Scientist: An arginine sits among the hydrophobic side chains of a helical patch on our target, ribose 5-phosphate isomerase from Bacillota. The binder is a nanobody, numbered sequentially along its chain.

Target sequence: MSNYFNDKRGQYEKIINILCEYKGINREKLLEILKDKECKYLFFLLIKKYGCDDMKMIQQDFPSINTKNINSNFRKAREKILLNTKIRNMYFEAENVLEKIE

Starting nanobody: EVQLVESGGGLVQPGGSLRLSCAASGSTISGSNVAWYRQAPGKGRELVAGIFEDDSTYYADSVKGRFTISRDNAKNTLYLQMNSLRPEDTAVYYCAFLYTDKRRYIIRLYWGQGTLVTVSS

Co-folded model of the target and the binder:
Amino acid sequence: MSNYFNDKRGQYEKIINILCEYKGINREKLLEILKDKECKYLFFLLIKKYGCDDMKMIQQDFPSINTKNINSNFRKAREKILLNTKIRNMYFEAENVLEKIE
Amino acid sequence: EVQLVESGGGLVQPGGSLRLSCAASGSTISGSNVAWYRQAPGKGRELVAGIFEDDSTYYADSVKGRFTISRDNAKNTLYLQMNSLRPEDTAVYYCAFLYTDKRRYIIRLYWGQGTLVTVSS
Repeated sequence: MSNYFNDKRGQYEKIINILCEYKGINREKLLEILKDKECKYLFFLLIKKYGCDDMKMIQQDFPSINTKNINSNFRKAREKILLNTKIRNMYFEAENVLEKIE
Repeated sequence: EVQLVESGGGLVQPGGSLRLSCAASGSTISGSNVAWYRQAPGKGRELVAGIFEDDSTYYADSVKGRFTISRDNAKNTLYLQMNSLRPEDTAVYYCAFLYTDKRRYIIRLYWGQGTLVTVSS
């Protein structure tokens, strides 16, 4: 249990780091991720992809997020993969980075 | 293994109609995000119309009122009815399917091979 939770926290932090890099911010400014629509949708796609959607973990950084927010934004983010080429490219590029860790 | 096979393209006169079909196999299109794109010579691929998980639809402004997207879930087939065709509708038309597995962890975008529509006198 603790190793599983630590693994999910580690994946979550990698996701946060990728988004901060895309936004050009450091982690202290992570709330700005949700202000950028593209980074916001990417956040919800990635936390679902890697199973990092534990509410207690996410609410430490984003207190106003709840299960309804996560599910609604993930559904909308999937639509954006069809509607928005930039979001589509960002998601698959982030997937490649996260899968190629050595 | 998801496969998408488009059909129904061809040569048509301006003002004419065509119906494109996209037969899907390997996954169901019901409750999924599916779309038609097109790519004209020398241009990028553009979204034409889509149907989303909640059955809401999207149409590009250039085709509103002329094109209708629909799906037949029993036949696992996506359609594009194209009416009042114009020369600028000439393009290769592609079916797109956004696959999400049952665990919602895997997202893949599948494309068909395309079907050519030519609108010319």

How do they meet?

Colleague: These structures and outcomes come from a structural model, so they are plausible but unmeasured. That arginine, target R78, forms a salt bridge with binder E53. The nanobody's A35, L47, F52 and Y58 cover target L82 and L83, while its Y37 hydrogen-bonds to R88 and the L82 backbone. CDR3 reaches target K48, I81 and Y91.

Scientist: Each trial mutates the parent, the best nanobody so far, and is compared with it. What does E53D+T100D do?

Colleague: It is computed to be strongly unfavorable, with no reliable pose. Aspartate keeps the charge of E53 in CDR2 but may be too short to reach target R78. T100 in CDR3 only grazes that arginine, and either mutation could be responsible.

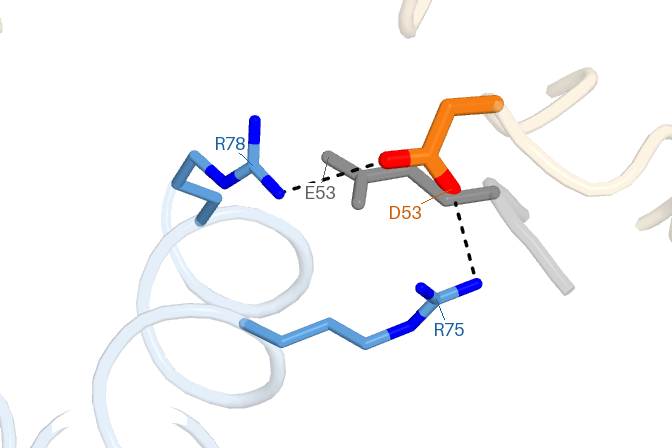
E53D beside target R75 and R78, with the old side chain gray, the new one orange and target residues blue. In every panel, a dashed line is a polar contact in that particular model; the description keeps to bonds found in a majority of the models.

Scientist: And E53Q+L98Y+I106Y?

Colleague: This too is computed to be very unfavorable, and the binder's placement is uncertain. Glutamine cannot form the salt bridge to target R78. In CDR3, tyrosine may crowd the spot where L98 meets target R78 and I81, while I106 only brushes target K49. The effects cannot be separated.

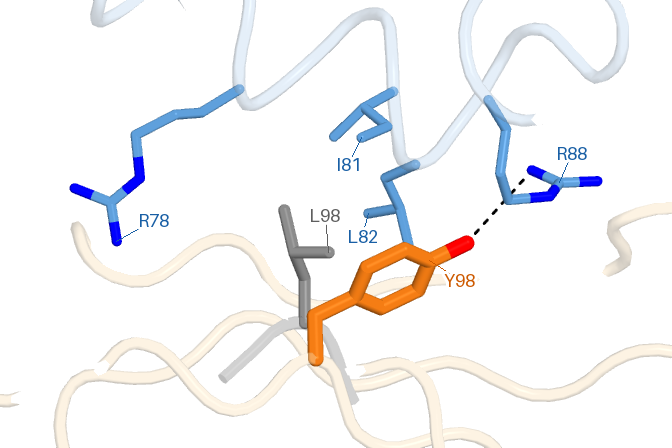
L98Y with target R78, I81, L82 and R88.

Scientist: What about Y105G alone?

Colleague: The mutation is computed to be highly unfavorable, leaving no dependable pose. The CDR3 tyrosine lies against target K48. Glycine removes that contact and loosens the backbone, which this parent apparently cannot afford.

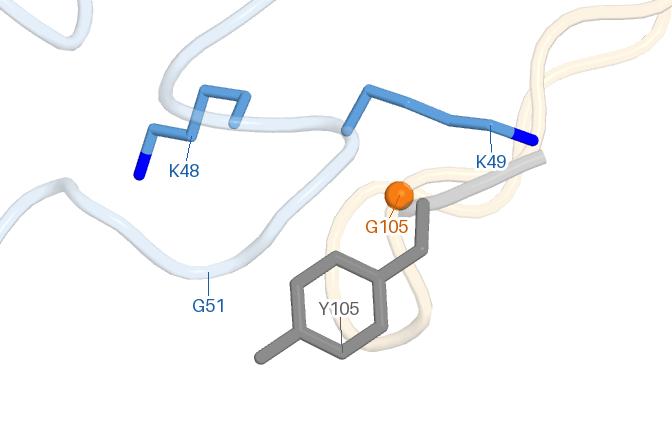
Y105G near target K48, K49 and G51.

Scientist: How does V34M+R104I fare?

Colleague: It is computed to be unfavorable by a wide margin, without a settled pose. V34 in CDR1 hardly reaches target L82, and R104 in CDR3 only skims target F74. Such faint contacts don't explain the result.

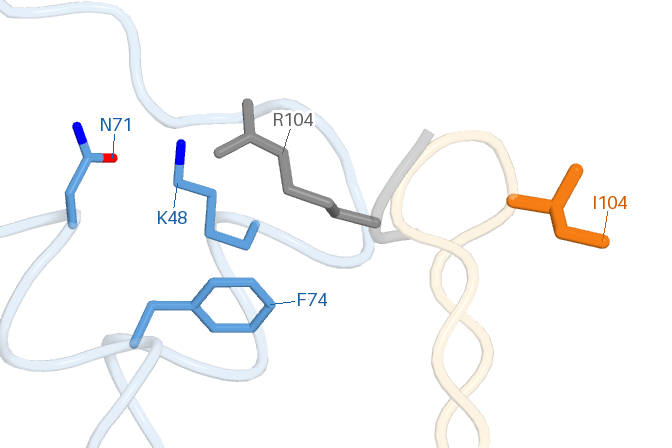
R104I, laid onto the parent's pose, with target K48, N71 and F74.

Scientist: What happens with Y58L?

Colleague: The swap is computed to be strongly unfavorable, and no trustworthy pose emerges. Y58 in CDR2 rests against target L83. Leucine is hydrophobic too, so the ring's reach or flat shape probably matters.

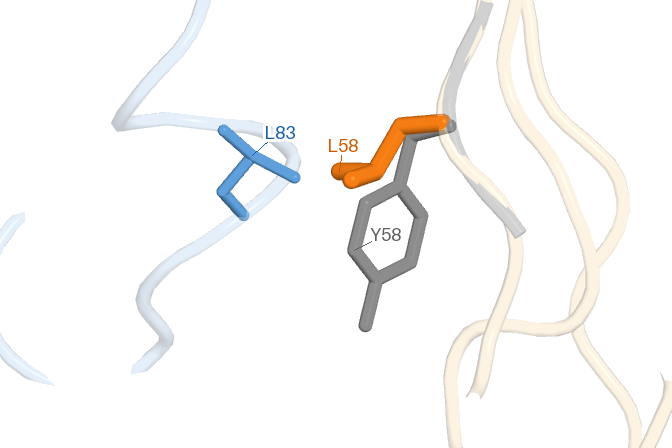
Y58L, overlaid on the parent's pose, beside target L83.

Scientist: Suppose CDR3 takes Y105N+I106V+I107P.

Colleague: That is computed to be unfavorable. N105 keeps the contact with target K48 and adds F74, V106 still brushes target K49, and P107 meets target I81 and Y91 as isoleucine does. Proline might strain the loop, but the contacts show no clear cause.

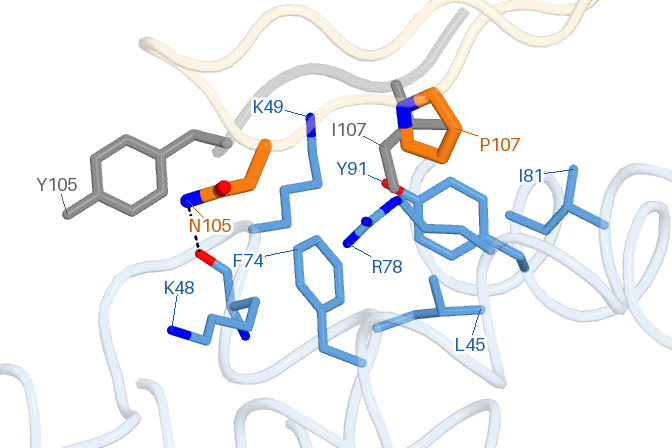
I107P and Y105N with target K48, K49, F74, I81 and Y91.

Scientist: And T100V+Y105H?

Colleague: The pair is computed to be very unfavorable, with no convincing pose. Valine removes a hydroxyl near target R78, and histidine offers target K48 a smaller, more polar ring. Neither can be singled out.

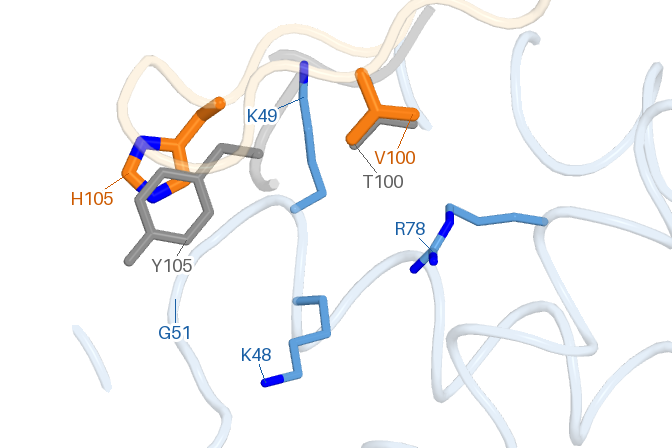
Y105H and T100V, laid onto the parent's pose, near target K48, K49 and R78.

Scientist: What does K102Y+Y105G give?

Colleague: It is computed to be favorable and becomes the parent. K102 in CDR3 has no lasting contact, whereas Y102 lies against target F74. G105 trades the K48 contact for a backbone hydrogen bond to target K49, and binder N33 and L98 gain contact with target L82. Since Y105G alone fares badly, K102Y makes the difference here, perhaps by anchoring the loop.

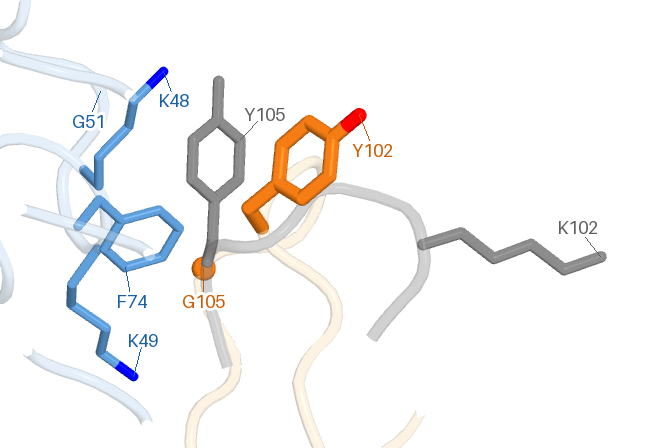
Y105G and K102Y with target K48, K49, G51 and F74.

Scientist: From there, what about D54G?

Colleague: This mutation is computed to be favorable, so it is carried forward. D54 in CDR2 sits close to target E79, and glycine, which makes no steady contact, probably relieves the repulsion between the acids. Binder F52 now touches target L82, while N33 and L98 draw back from it.

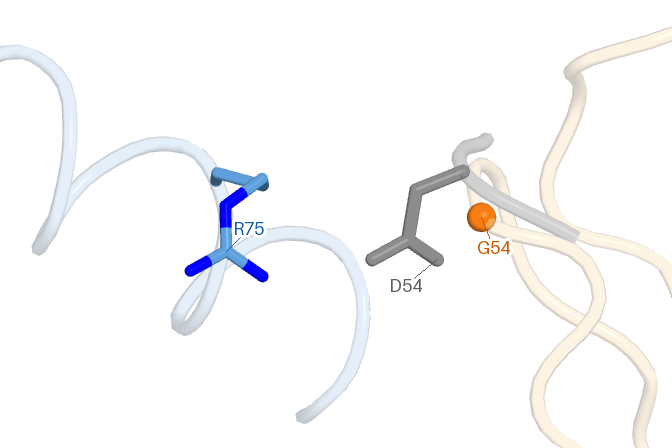
D54G near target R75.

Scientist: How about Y58H+L98H+L109Y?

Colleague: Together they are computed to be highly unfavorable, leaving the pose uncertain. The histidines bring polarity to where Y58 meets target L83 and L98 meets target I81 and R78. Tyrosine adds bulk where L109 in CDR3 fits against target R88 and F92. Any of these could contribute.

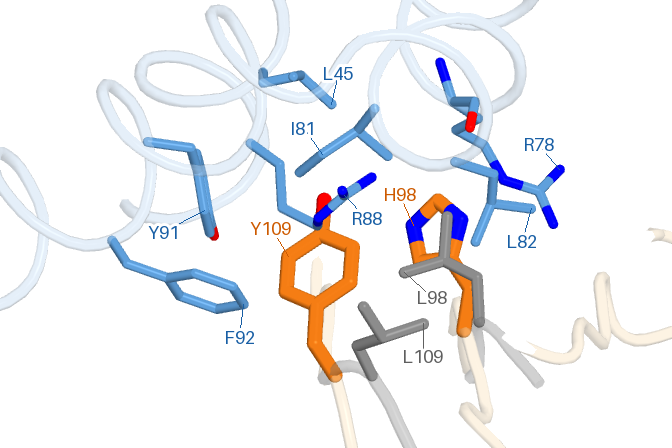
L109Y and L98H with target R78, I81, R88 and F92.

Scientist: What if Y102K restores the lysine?

Colleague: It is computed to be about neutral, and the parent keeps tyrosine. Y102 now touches target F74 and R78 and hydrogen-bonds to the arginine. Lysine loses those contacts and sets a positive charge near R78, and binder A35 leaves target L82. The contacts don't explain this tolerance, though with D54G present the tyrosine seems dispensable.

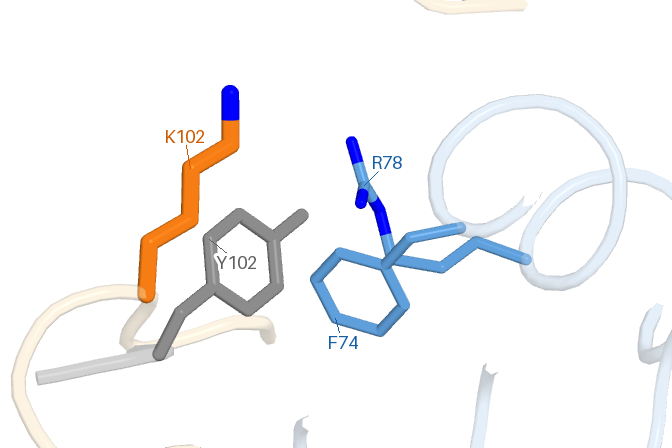
Y102K beside target F74 and R78.

Scientist: And F52Y+L98F?

Colleague: Those mutations are computed to be strongly unfavorable. Y52 keeps target E79 and L83 but loses L82, and F98 shifts from target R78 toward L82 while retaining I81. Binder N33 and L47 gain L82, and T100 hydrogen-bonds to R78. However, the bond from binder G105 to K49 disappears, as does binder I107's contact with F74. The added bulk may displace CDR3.

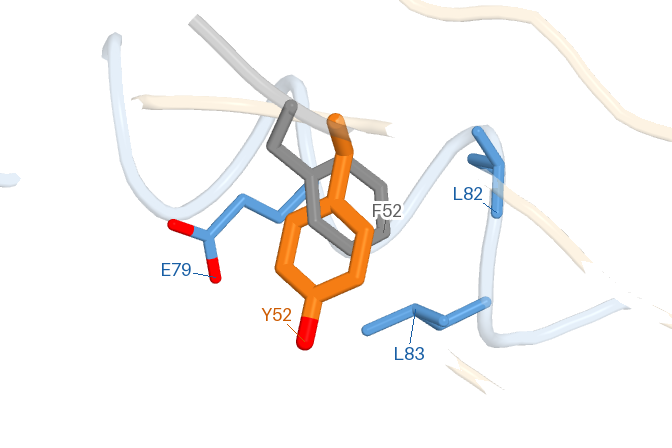
F52Y with target E79, L82 and L83.

Scientist: What comes of A35W+Y102N?

Colleague: It is computed to be very unfavorable, with no credible pose. The small A35 in CDR1 sits against target L82, where tryptophan may not fit. Asparagine removes the ring beside target F74, but lysine is tolerated there, so A35W is the likelier cause.

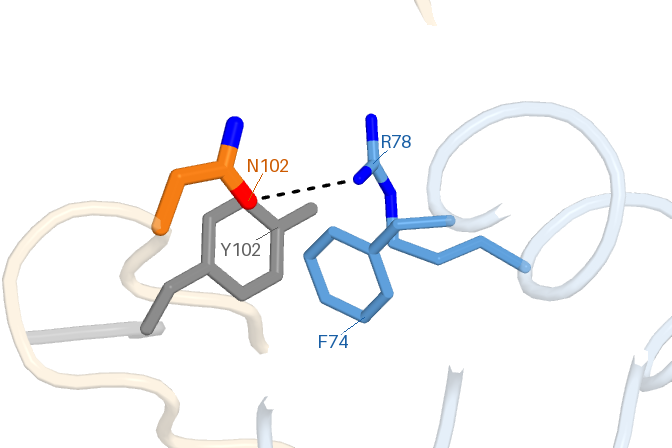
Y102N near target F74 and R78.

Scientist: How does E53M+Y102D turn out?

Colleague: This is computed to be unfavorable by a large margin. M53 loses the salt bridge and only grazes target R75, R78 and E79. D102 keeps the F74 contact and forms its own salt bridge with R78, and binder L98 gains target L82. An acid at 102 apparently cannot replace E53, although neither mutation is isolated.

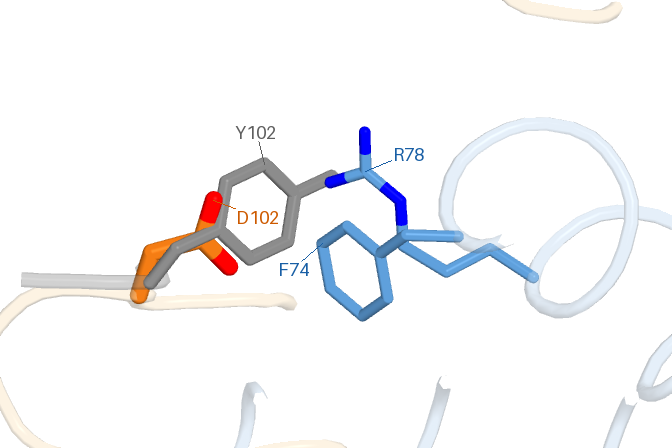
Y102D with target F74 and R78.

Scientist: What about N33S+Y102K+G105Y?

Colleague: The combination is computed to be highly unfavorable. S33 in CDR1 settles against target L82, which N33 only brushes, and K102 has no steady partner. Y105 touches target K48, K49 and F74, hydrogen-bonding to the K48 backbone instead of making glycine's bond to K49. Binder I106 gains target L45, but binder R104 presses against the like-charged R78, T100 leaves R78, and I107 loses F74 and Y91. Y102K alone is neutral, which points to the other mutations or their interplay.

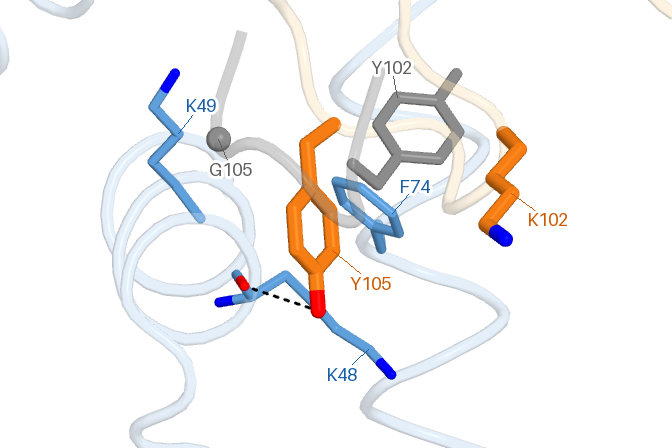
G105Y and Y102K near target K48, K49 and F74, with the old binder laid onto the new pose.

Scientist: And F52N+T100V+D101N?

Colleague: This set is computed to be favorable and becomes the parent. N52 gives up target L82 and L83 but hydrogen-bonds to E79, a natural partner for an amide. V100 stays against target R78, and position 101 has no lasting contact before or after. Binder N33 gains target E79 and L82, and E53 nestles against R78 as Y102 lets go of it. The credit belongs to the set, and T100V's earlier showing with Y105H suggests that context matters.

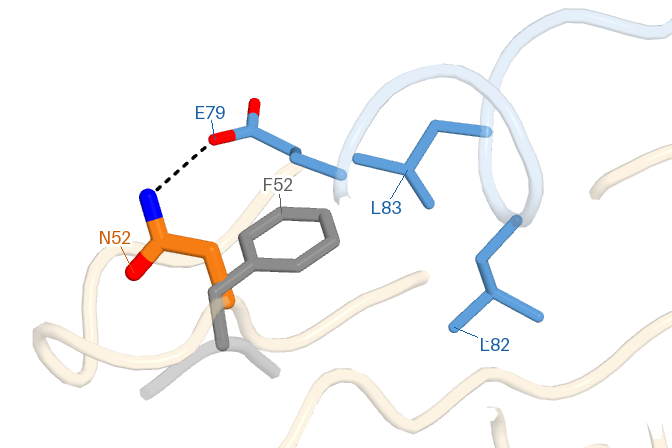
F52N with target E79, L82 and L83.

Scientist: Which design is best overall?

Colleague: That one, carrying F52N+D54G+T100V+D101N+K102Y+Y105G. It is computed to be far more favorable than the start, with a confidently predicted interface.

Its sequence: EVQLVESGGGLVQPGGSLRLSCAASGSTISGSNVAWYRQAPGKGRELVAGINEGDSTYYADSVKGRFTISRDNAKNTLYLQMNSLRPEDTAVYYCAFLYVNYRRGIIRLYWGQGTLVTVSS

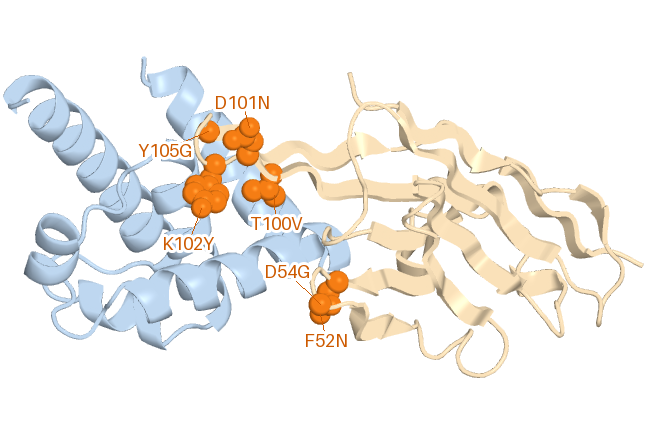
The whole final complex, with the target pale blue, the binder pale orange and side chains that differ from the start as orange spheres.

Scientist: So what does this target want from a binder?

Colleague: The predictions favor glutamate at binder 53 for target R78, flanked by L98 and V100. Target E79 suits neutral hydrogen-bond donors, N52 and Y58, with no acid at binder 54. Target I81, L82 and L83 are covered by the binder's small A35, aliphatic L47 and L98, and aromatic Y58, while Y37 and L109 hold target R88. In CDR3, I107 meets target F74 and Y91, and Y102 adds an apparently optional contact with F74. G105 offers its backbone to target K49, but is favored only alongside other mutations.

The predictions discourage leucine at binder 58. More tentatively, since these mutations come in groups, they argue against replacing E53 or putting rings at binder 35 and 98.